A phenylalanine on a helix sits at the heart of this site on the probable Fe(2+)-trafficking protein from Anaeromyxobacter sp., surrounded by tryptophans and leucines, with a more polar loop alongside. The binder is an antibody Fv. Every structure and outcome here is computed, not measured.

Target sequence: MARMVMCKKLGKELPGLTFKPFPNELGQRIYDSVSQDAWKLWLEHFKMIMNEYRLSPADPRSQEILYQQAEQFFFSEGAQLPPDYRPPRSKG

Starting Fv: VH: QVQLVQSGAEVKKPGASVKVSCKASGYTFTDYSMHWVRQAPGQGLEWMGYIDPGDGSTKYNEKFKGKATMTSDTSASTAYMELSSLRSDDTAVYYCAREGYDGGLLEMYWGQGTTVTVSS VL: DIVMTQSPSTLSASVGDRVTITCKASQSVMFFAAWYQQKPGKAPKLLISDADALKSGVPSRFSGSGSGTEFTLTISSLQPDDFATYFCQQYLLWPWTFGQGTKLEIK

Co-folded model of the target and the binder:
């Protein structure tokens, strides 16, 4: 039974997350308006950013980057992808 | 190659203190944080905190604040963890572990562990 | 604190079997999950980092998958050397937390 959201990133109604991803206001925005499919795109995006990263993810500096990048990825102007977008299926 | 060698087993009475050492070699000691993890007999792993030997900063799991004190000696490439006011439930194996990243991917290297036994 | 819950707690299997161990996080840890193997009297050994990155020197029969709140460790063809306890770990937030462990027993 999937809760449906109007996905801000993909511009159509899609299944939403089953969990609140961050314990804050940004997390609530994502829970309310970001689909599971868009969340997967975010994880691949951030994994590529972290590939050049040398700090512990739990470091406060890393946490600041995490929230800034997530907000930018989902909610900045121009962040919406075309409704017919299909992500690449490659891990590399 | 990275190697972490810990001090030997300790048997202590309740109320005593113990200081476990972790001597590092094969890398630049001040470039990587050193973590401490405990494992009570037959139990899982529990993160205690870390020290950054580069600047001496520490972070403790709240559970161990006031119990554990983490220090380092950069001239000896050695990290230390002192446990104070020992109780029987402090009996455990204590590991040091070095956190690092290669190409953004986690790399962890572990000492052999130090058994601390607290008995009356 | 992020709770990491492993299942099963104990798993009995035969040499050659495919085994799967699951770890659930109480909140998203994105891809910041690791898997360790520990044999009696030995320190933990890192097998998988970043949810699915196999570490150097770890046999290719080990693989990891998942993201967010659910992660799996798979051994595709169980070998006698794989008899051990396995732990998952999240490293997205302080304090680092580990699953309670899965003891893998060879039938």
């Amino acid at each position: 039974m999937a809760r449906m959201v109007m996905c801000k990133k993909l511009g159509k109604e899609l299944p939403g997350l089953t969990f609140k991803p961050f314990p804050n206001e940004l997390g609530q925005r994502i829970y309310d308006s970001v689909s599971q499919d868009a969340w997967k795109l975010w994880l691949e995006h951030f994994k590529m950013i972290m590939n050049e990263y040398r700090l512990s993810p739990a470091d406060p500096r890393s946490q600041e980057i995490l929230y800034q990048q997530a907000e930018q990825f989902f909610f900045s102007e121009g962040a919406q992808l075309p409704p017919d977008y299909r992500p690449p299926r490659s891990k590399g | 190659q990275v190697q972490l060698v810990q001090s030997g087993a300790e048997v202590k009475k309740p109320g005593a203190s113990v200081k476990v050492s972790c001597k590092a070699s094969g890398y630049t000691f001040t470039d990587y944080s050193m973590h401490w993890v405990r494992q009570a007999p037959g139990q899982g792993l529990e993160w205690m905190g870390y020290i950054d030997p580069g600047d001496g900063s520490t972070k403790y799991n709240e559970k161990f604040k006031g119990k554990a004190t983490m220090t380092s000696d950069t001239s000896a490439s050695t990290a230390y963890m002192e446990l104070s006011s020992l109780r029987s439930d402090d009996t455990a194996v204590y590991y040091c572990a070095r956190e690092g990243y290669d190409g953004g991917l986690l790399e962890m290297y572990w000492g052999q562990g130090t058994t601390v036994t607290v008995s009356s | 604190d992020i709770v990491m819950t492993q299942s099963p707690s104990t798993l009995s299997a035969s040499v050659g079997d495919r085994v799967t161990i699951t770890c659930k996080a109480s909140q998203s840890v994105m891809f910041f999950a690791a898997w360790y193997q520990q044999k009696p009297g030995k320190a933990p050994k890192l097998l998988i980092s970043d949810a699915d990155a196999l570490k150097s020197g770890v046999p290719s029969r080990f693989s990891g998958s998942g993201s967010g709140t659910e992660f799996t460790l798979t051994i595709s063809s169980l070998q006698p050397d794989d008899f051990a306890t396995y732990f998952c770990q999240q490293y997205l937030l302080w304090p680092w937390t580990f699953g309670q462990g899965t003891k893998l027993e060879i039938k």

Numbering runs sequentially along each chain and follows no antibody scheme. Binder residues are marked heavy-chain or light-chain, and the central phenylalanine is target F46.

## Trial 1: light-chain M30F

Light-chain M30 nestles among target W39, W42, L43, F46 and L66. Does M30F make the binder–target association less stable?

Yes, the predicted association becomes far less stable, and the start remains the running best. The variant cannot be placed reliably, so its contacts are unknown. A rigid ring probably fails to fit where flexible methionine can bend.

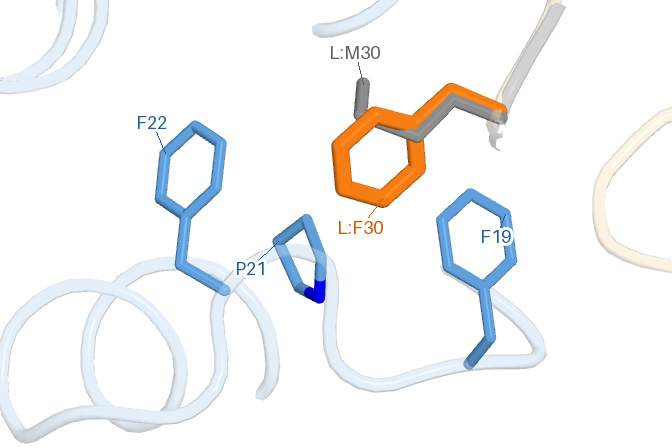
Light-chain M30F near target F19, P21 and F22, with the old binder laid onto the new pose, the old side chain gray, the new one orange and target residues blue. Each close-up shows one of several predicted models, with close polar atoms joined by dashes; some don't hold up in repeat predictions, and the text doesn't count them.

## Trial 2: light-chain L92Y

Light-chain L92 hydrogen-bonds to target Q63 through its backbone. What does L92Y do to binding?

It enhances predicted binding and is carried forward. Tyrosine keeps the backbone bond, adds a side-chain hydrogen bond to target Q63, and lies against Q63 and L66. Its longer ring probably covers helix surface that leucine leaves open.

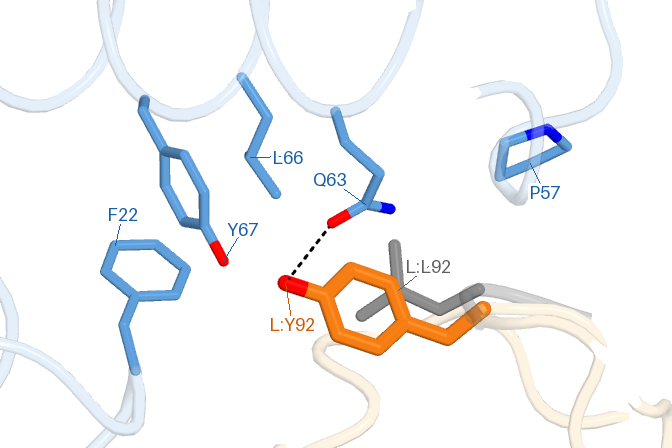
Light-chain L92Y with target F22, P57, Q63, L66 and Y67.

## Trial 3: heavy-chain G104E

The backbone of heavy-chain G104 hydrogen-bonds to target N51. Is G104E neutral as far as binding goes?

No, it is predicted to be detrimental, so glycine stays. Glutamate keeps the bond and touches target K47 and N51, but forms no salt bridge. Light-chain Y92 gains a backbone bond to target A58, while heavy-chain Y101 leaves target P57 and light-chain W94 leaves target S56. The added bulk may unsettle the fit against that loop.

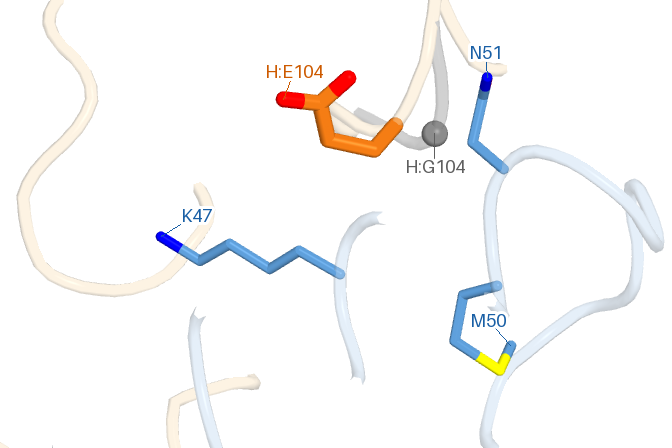
Heavy-chain G104E with target K47, M50 and N51.

## Trial 4: light-chain Y92I

Light-chain Y92 hydrogen-bonds to target Q63 and rests on Q63 and L66. Does Y92I make the association less stable?

Yes, the modelled association is less stable, and tyrosine stays. Isoleucine retains only the backbone bond, probably because it lacks the ring's reach. New contacts from heavy-chain E99 to target S56 and from light-chain Q27 to target P23 do not compensate.

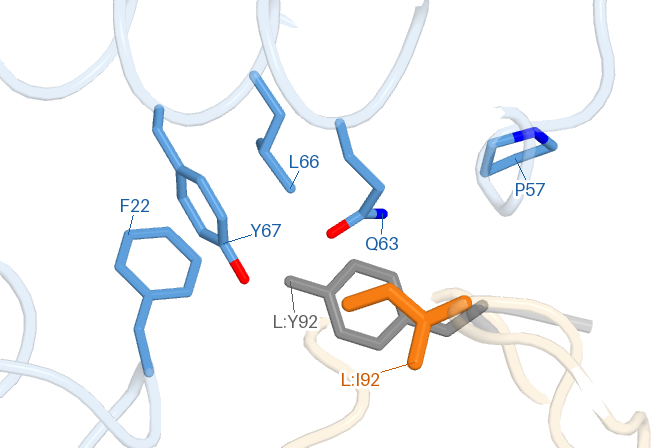
Light-chain Y92I with target F22, P57, Q63, L66 and Y67.

## Trial 5: light-chain Y92V

Valine now replaces the same tyrosine, which lies against target Q63 and L66. What does Y92V do to binding?

It impairs predicted binding and is dropped. Again only the backbone bond to target Q63 survives at this position, and light-chain M30 loses touch with target F22. Leucine, isoleucine and valine all trail tyrosine, suggesting that hydrophobicity alone is not enough here.

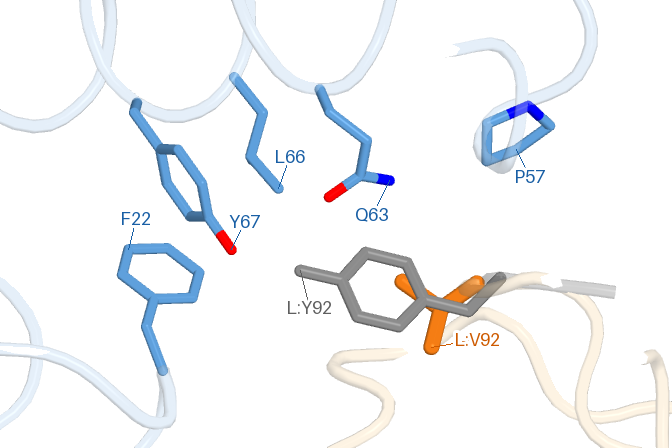
Light-chain Y92V with target F22, P57, Q63, L66 and Y67.

## Trial 6: light-chain F31Y

Light-chain F31 lies along target L43, F46 and K47. Is F31Y a neutral change?

No, the predicted benefit is large, and the mutation joins the running best. Tyrosine touches the same residues, while light-chain Y92 loses its side-chain hydrogen bond to target Q63, so the contacts do not explain the gain. A hydroxyl may suit the polar surroundings of the lysine.

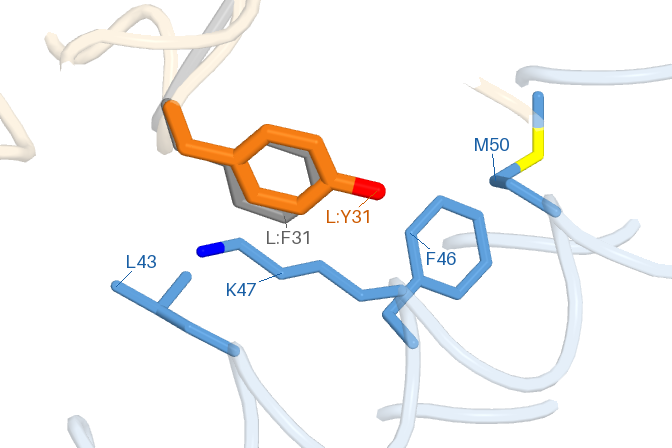
Light-chain F31Y with target L43, F46, K47 and M50.

## Trial 7: heavy-chain S33R

Heavy-chain S33 has no lasting contact with the target. Does S33R make the association less stable?

No, the computed association becomes slightly more stable, and arginine is carried forward. It forms a salt bridge with target D59, which also gains a hydrogen bond from light-chain W94. These contacts may help, though so small a gain is weak evidence that the charge matters.

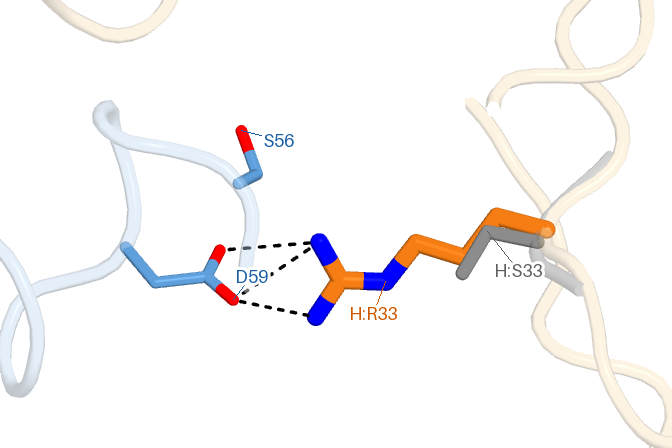
Heavy-chain S33R with target S56 and D59.

## Trial 8: heavy-chain M34I

Heavy-chain M34 does not consistently touch the target. What does M34I do to binding?

It leaves predicted binding essentially unchanged, so methionine stays. Isoleucine does not engage the target either, and a hydrophobic swap outside the interface probably has little to act on.

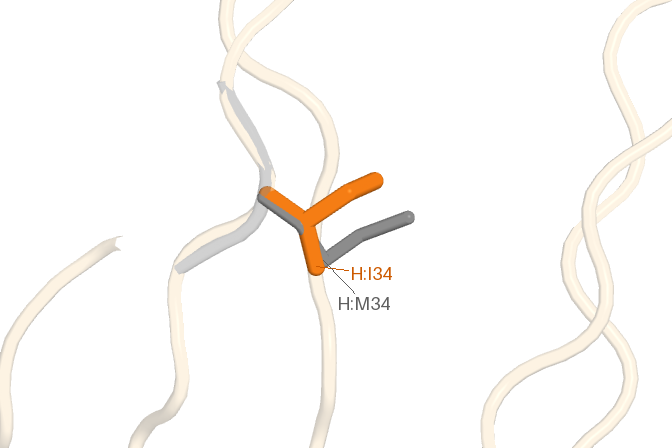
Heavy-chain M34I, with no target residue close enough to be drawn.

## Trial 9: light-chain W94Y

Light-chain W94 rests on target A58 and hydrogen-bonds to its backbone and to target D59. Is W94Y neutral for binding?

Yes, it is predicted to be neutral, and tryptophan stays. Tyrosine still covers target A58 and hydrogen-bonds to S56 instead. Among other shifts, light-chain D52 gains a salt bridge with target K91. One aromatic ring seems able to stand in for another.

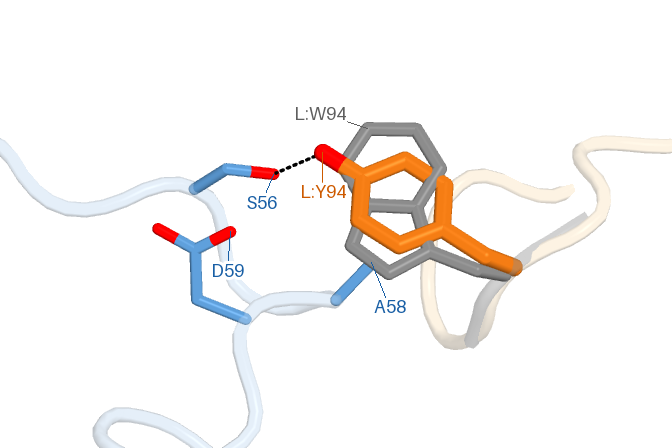
Light-chain W94Y with target S56, A58 and D59.

## Trial 10: heavy-chain L105P

Heavy-chain L105 has no persistent partner on the target. Does L105P make the association less stable?

No, modelled stability is about the same, and leucine stays. Proline only grazes target N51. The binder's loop apparently tolerates a stiffer backbone at a position that contributes little contact.

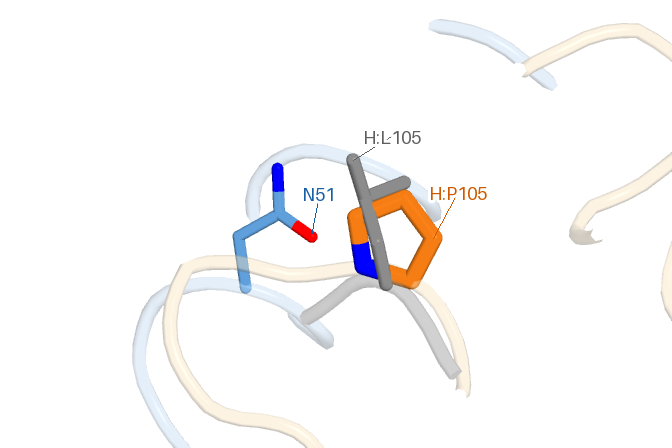
Heavy-chain L105P with target N51.

## Trial 11: light-chain W94V

Light-chain W94 covers target A58, with hydrogen bonds to that residue's backbone and to target D59. What does W94V do to binding?

It impairs predicted binding and is dropped. Valine touches target A58 but makes neither bond. Light-chain Y92 also loses its backbone bond to target Q63, although heavy-chain R33 gains contacts with target S56 and D59. Valine is probably too small to replace a ring against this loop.

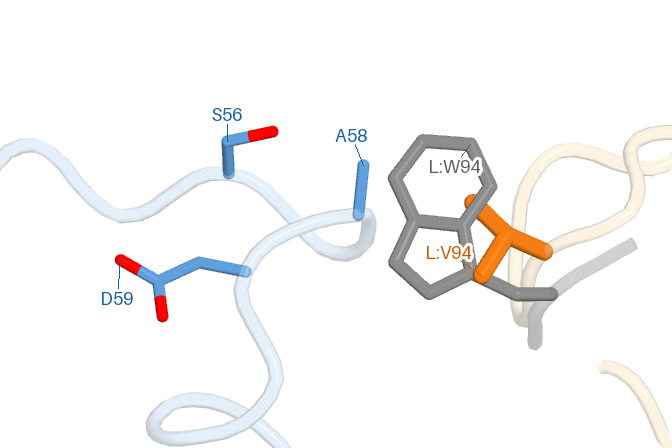
Light-chain W94V with target S56, A58 and D59.

## Trial 12: light-chain D52E

Light-chain D52 forms a salt bridge with target K47. Is D52E a neutral change?

Yes, the computed effect is neutral, and aspartate stays. The longer glutamate pairs with both target K47 and R89, but also approaches the negative charge of target E44. The added attraction and repulsion may cancel.

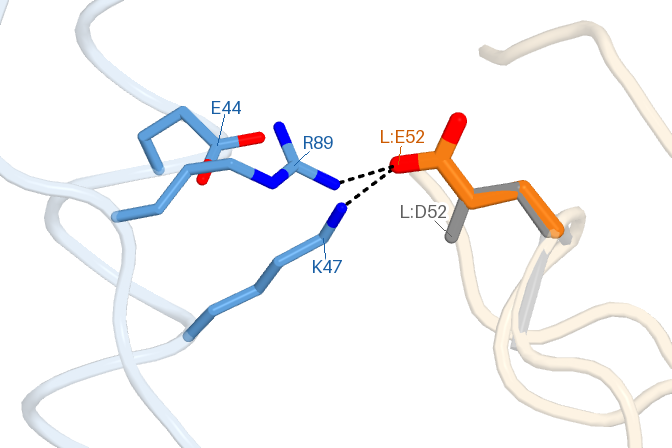
Light-chain D52E with target E44, K47 and R89.

## Trial 13: light-chain W94F

Phenylalanine now replaces the tryptophan that contacts target A58 and D59. Does W94F make the association less stable?

No, predicted stability is about the same, and the running best is unchanged. Phenylalanine lies on target A58 without hydrogen bonds. Since valine also lacks them and fares worse, a broad ring probably matters more here than the bonds do.

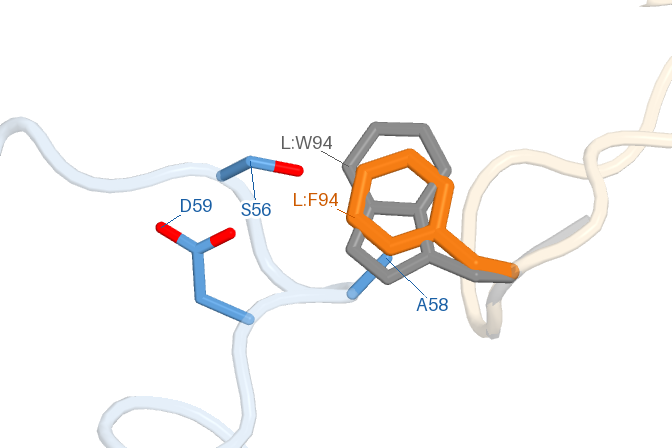
Light-chain W94F with target S56, A58 and D59.

## Trial 14: light-chain F32M

Light-chain F32 sits against target F46 and P57. What does F32M do to binding?

It leaves modelled binding about the same, so phenylalanine stays. Methionine reaches both target residues, which suggests that a flexible nonpolar chain can do the ring's job.

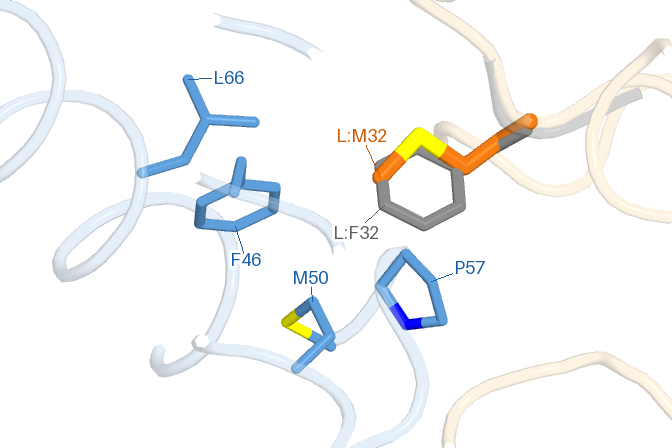
Light-chain F32M with target F46, M50, P57 and L66.

## Trial 15: light-chain F32I

Isoleucine now replaces the same ring, which spans target F46 and P57. Is F32I neutral as far as binding goes?

Yes, it is predicted to be neutral and is not carried forward. Isoleucine touches target P57 but no longer F46. Nonpolar character may count for more at this position than contact with both.

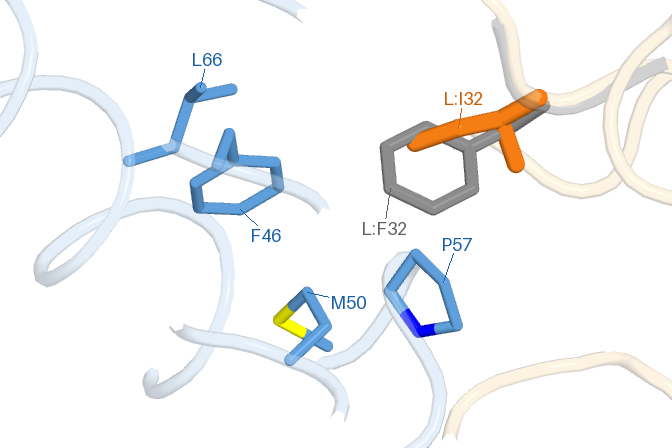
Light-chain F32I with target F46, M50, P57 and L66.

## Trial 16: light-chain F32R

Light-chain F32, in contact with target F46 and P57, becomes arginine. Does F32R make the association less stable?

Yes, the predicted association is far less stable, and phenylalanine stays. Arginine touches only target P57, and light-chain M30 loses contact with target L43. Isoleucine gives up target F46 without penalty, so the likelier cost is a charge placed among nonpolar residues. New polar contacts elsewhere do not offset it.

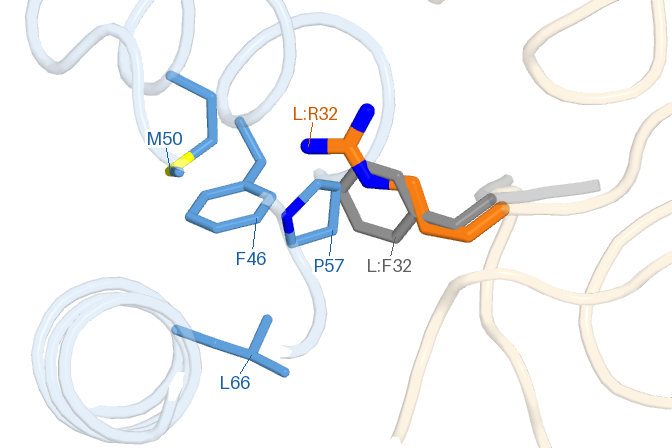
Light-chain F32R with target F46, M50, P57 and L66.

## Trial 17: heavy-chain R33H

Heavy-chain R33 forms a salt bridge with target D59. What does R33H do to binding?

It leaves computed binding about the same, and arginine stays. The bridge disappears, along with the bond from light-chain W94 to target D59. Histidine touches target K91 instead, as do heavy-chain D31 and D52, so contacts with the target's tail may make up the difference.

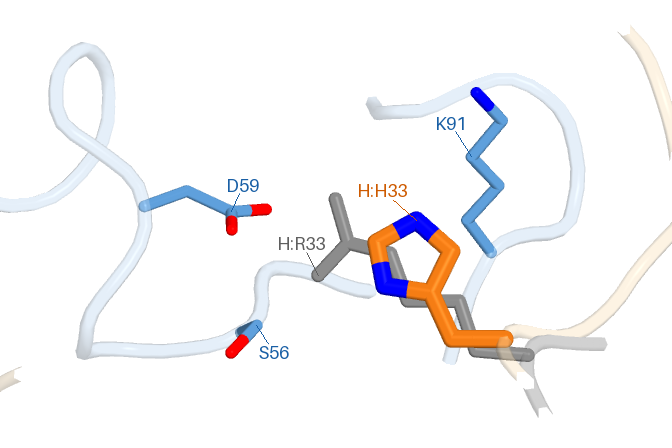
Heavy-chain R33H with target S56, D59 and K91.

## Trial 18: heavy-chain R33N

Asparagine now replaces the arginine paired with target D59. Is R33N a neutral change?

Yes, the prediction is neutral, and arginine stays. Asparagine finds no regular partner, while light-chain W94 trades its bond to target D59 for contact with target S56. The salt bridge therefore seems to be worth little.

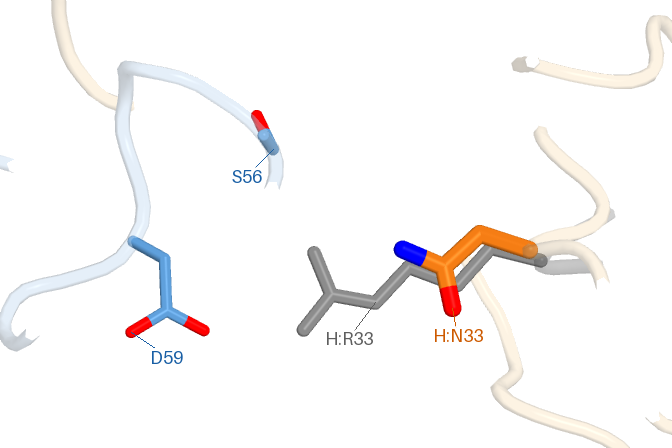
Heavy-chain R33N with target S56 and D59.

## The overall best

The best design carries light-chain L92Y + light-chain F31Y + heavy-chain S33R. It is predicted to bind far better than the start, and its interface is modelled with confidence.

Final Fv: VH: QVQLVQSGAEVKKPGASVKVSCKASGYTFTDYRMHWVRQAPGQGLEWMGYIDPGDGSTKYNEKFKGKATMTSDTSASTAYMELSSLRSDDTAVYYCAREGYDGGLLEMYWGQGTTVTVSS VL: DIVMTQSPSTLSASVGDRVTITCKASQSVMYFAAWYQQKPGKAPKLLISDADALKSGVPSRFSGSGSGTEFTLTISSLQPDDFATYFCQQYYLWPWTFGQGTKLEIK

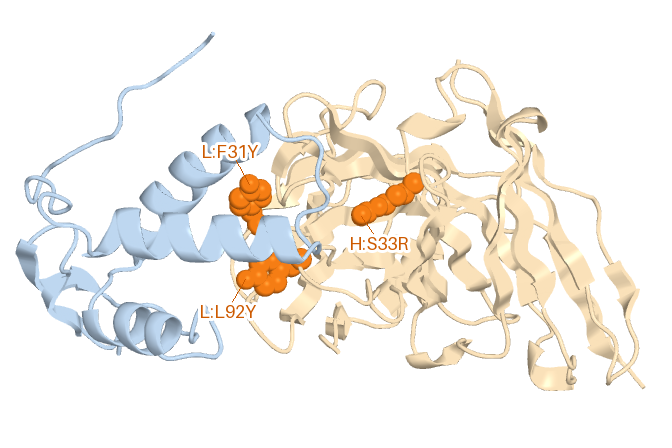
The whole final complex, with the target pale blue, the binder pale orange and the side chains that differ from the start as orange spheres.

## What this target wants

The predictions favor a binder whose light chain covers the hydrophobic patch around target F46. They prefer flexible methionine to phenylalanine at light-chain 30, and tyrosine to phenylalanine at light-chain 31, both by large margins. Light-chain 32 calls for a nonpolar side chain, with phenylalanine, methionine and isoleucine about equal.

Beside that patch, they favor tyrosine at light-chain 92, reaching target Q63 and L66, and tryptophan, tyrosine or phenylalanine at light-chain 94, over target A58. The charged contacts are more forgiving. Either acidic residue serves at light-chain 52, and arginine at heavy-chain 33 is only slightly ahead of serine and level with histidine and asparagine.

The changes predicted to be most costly are a ring at light-chain 30 and a positive charge at light-chain 32. Also best avoided are branched aliphatic side chains at light-chain 92, valine at light-chain 94, and glutamate in place of heavy-chain G104.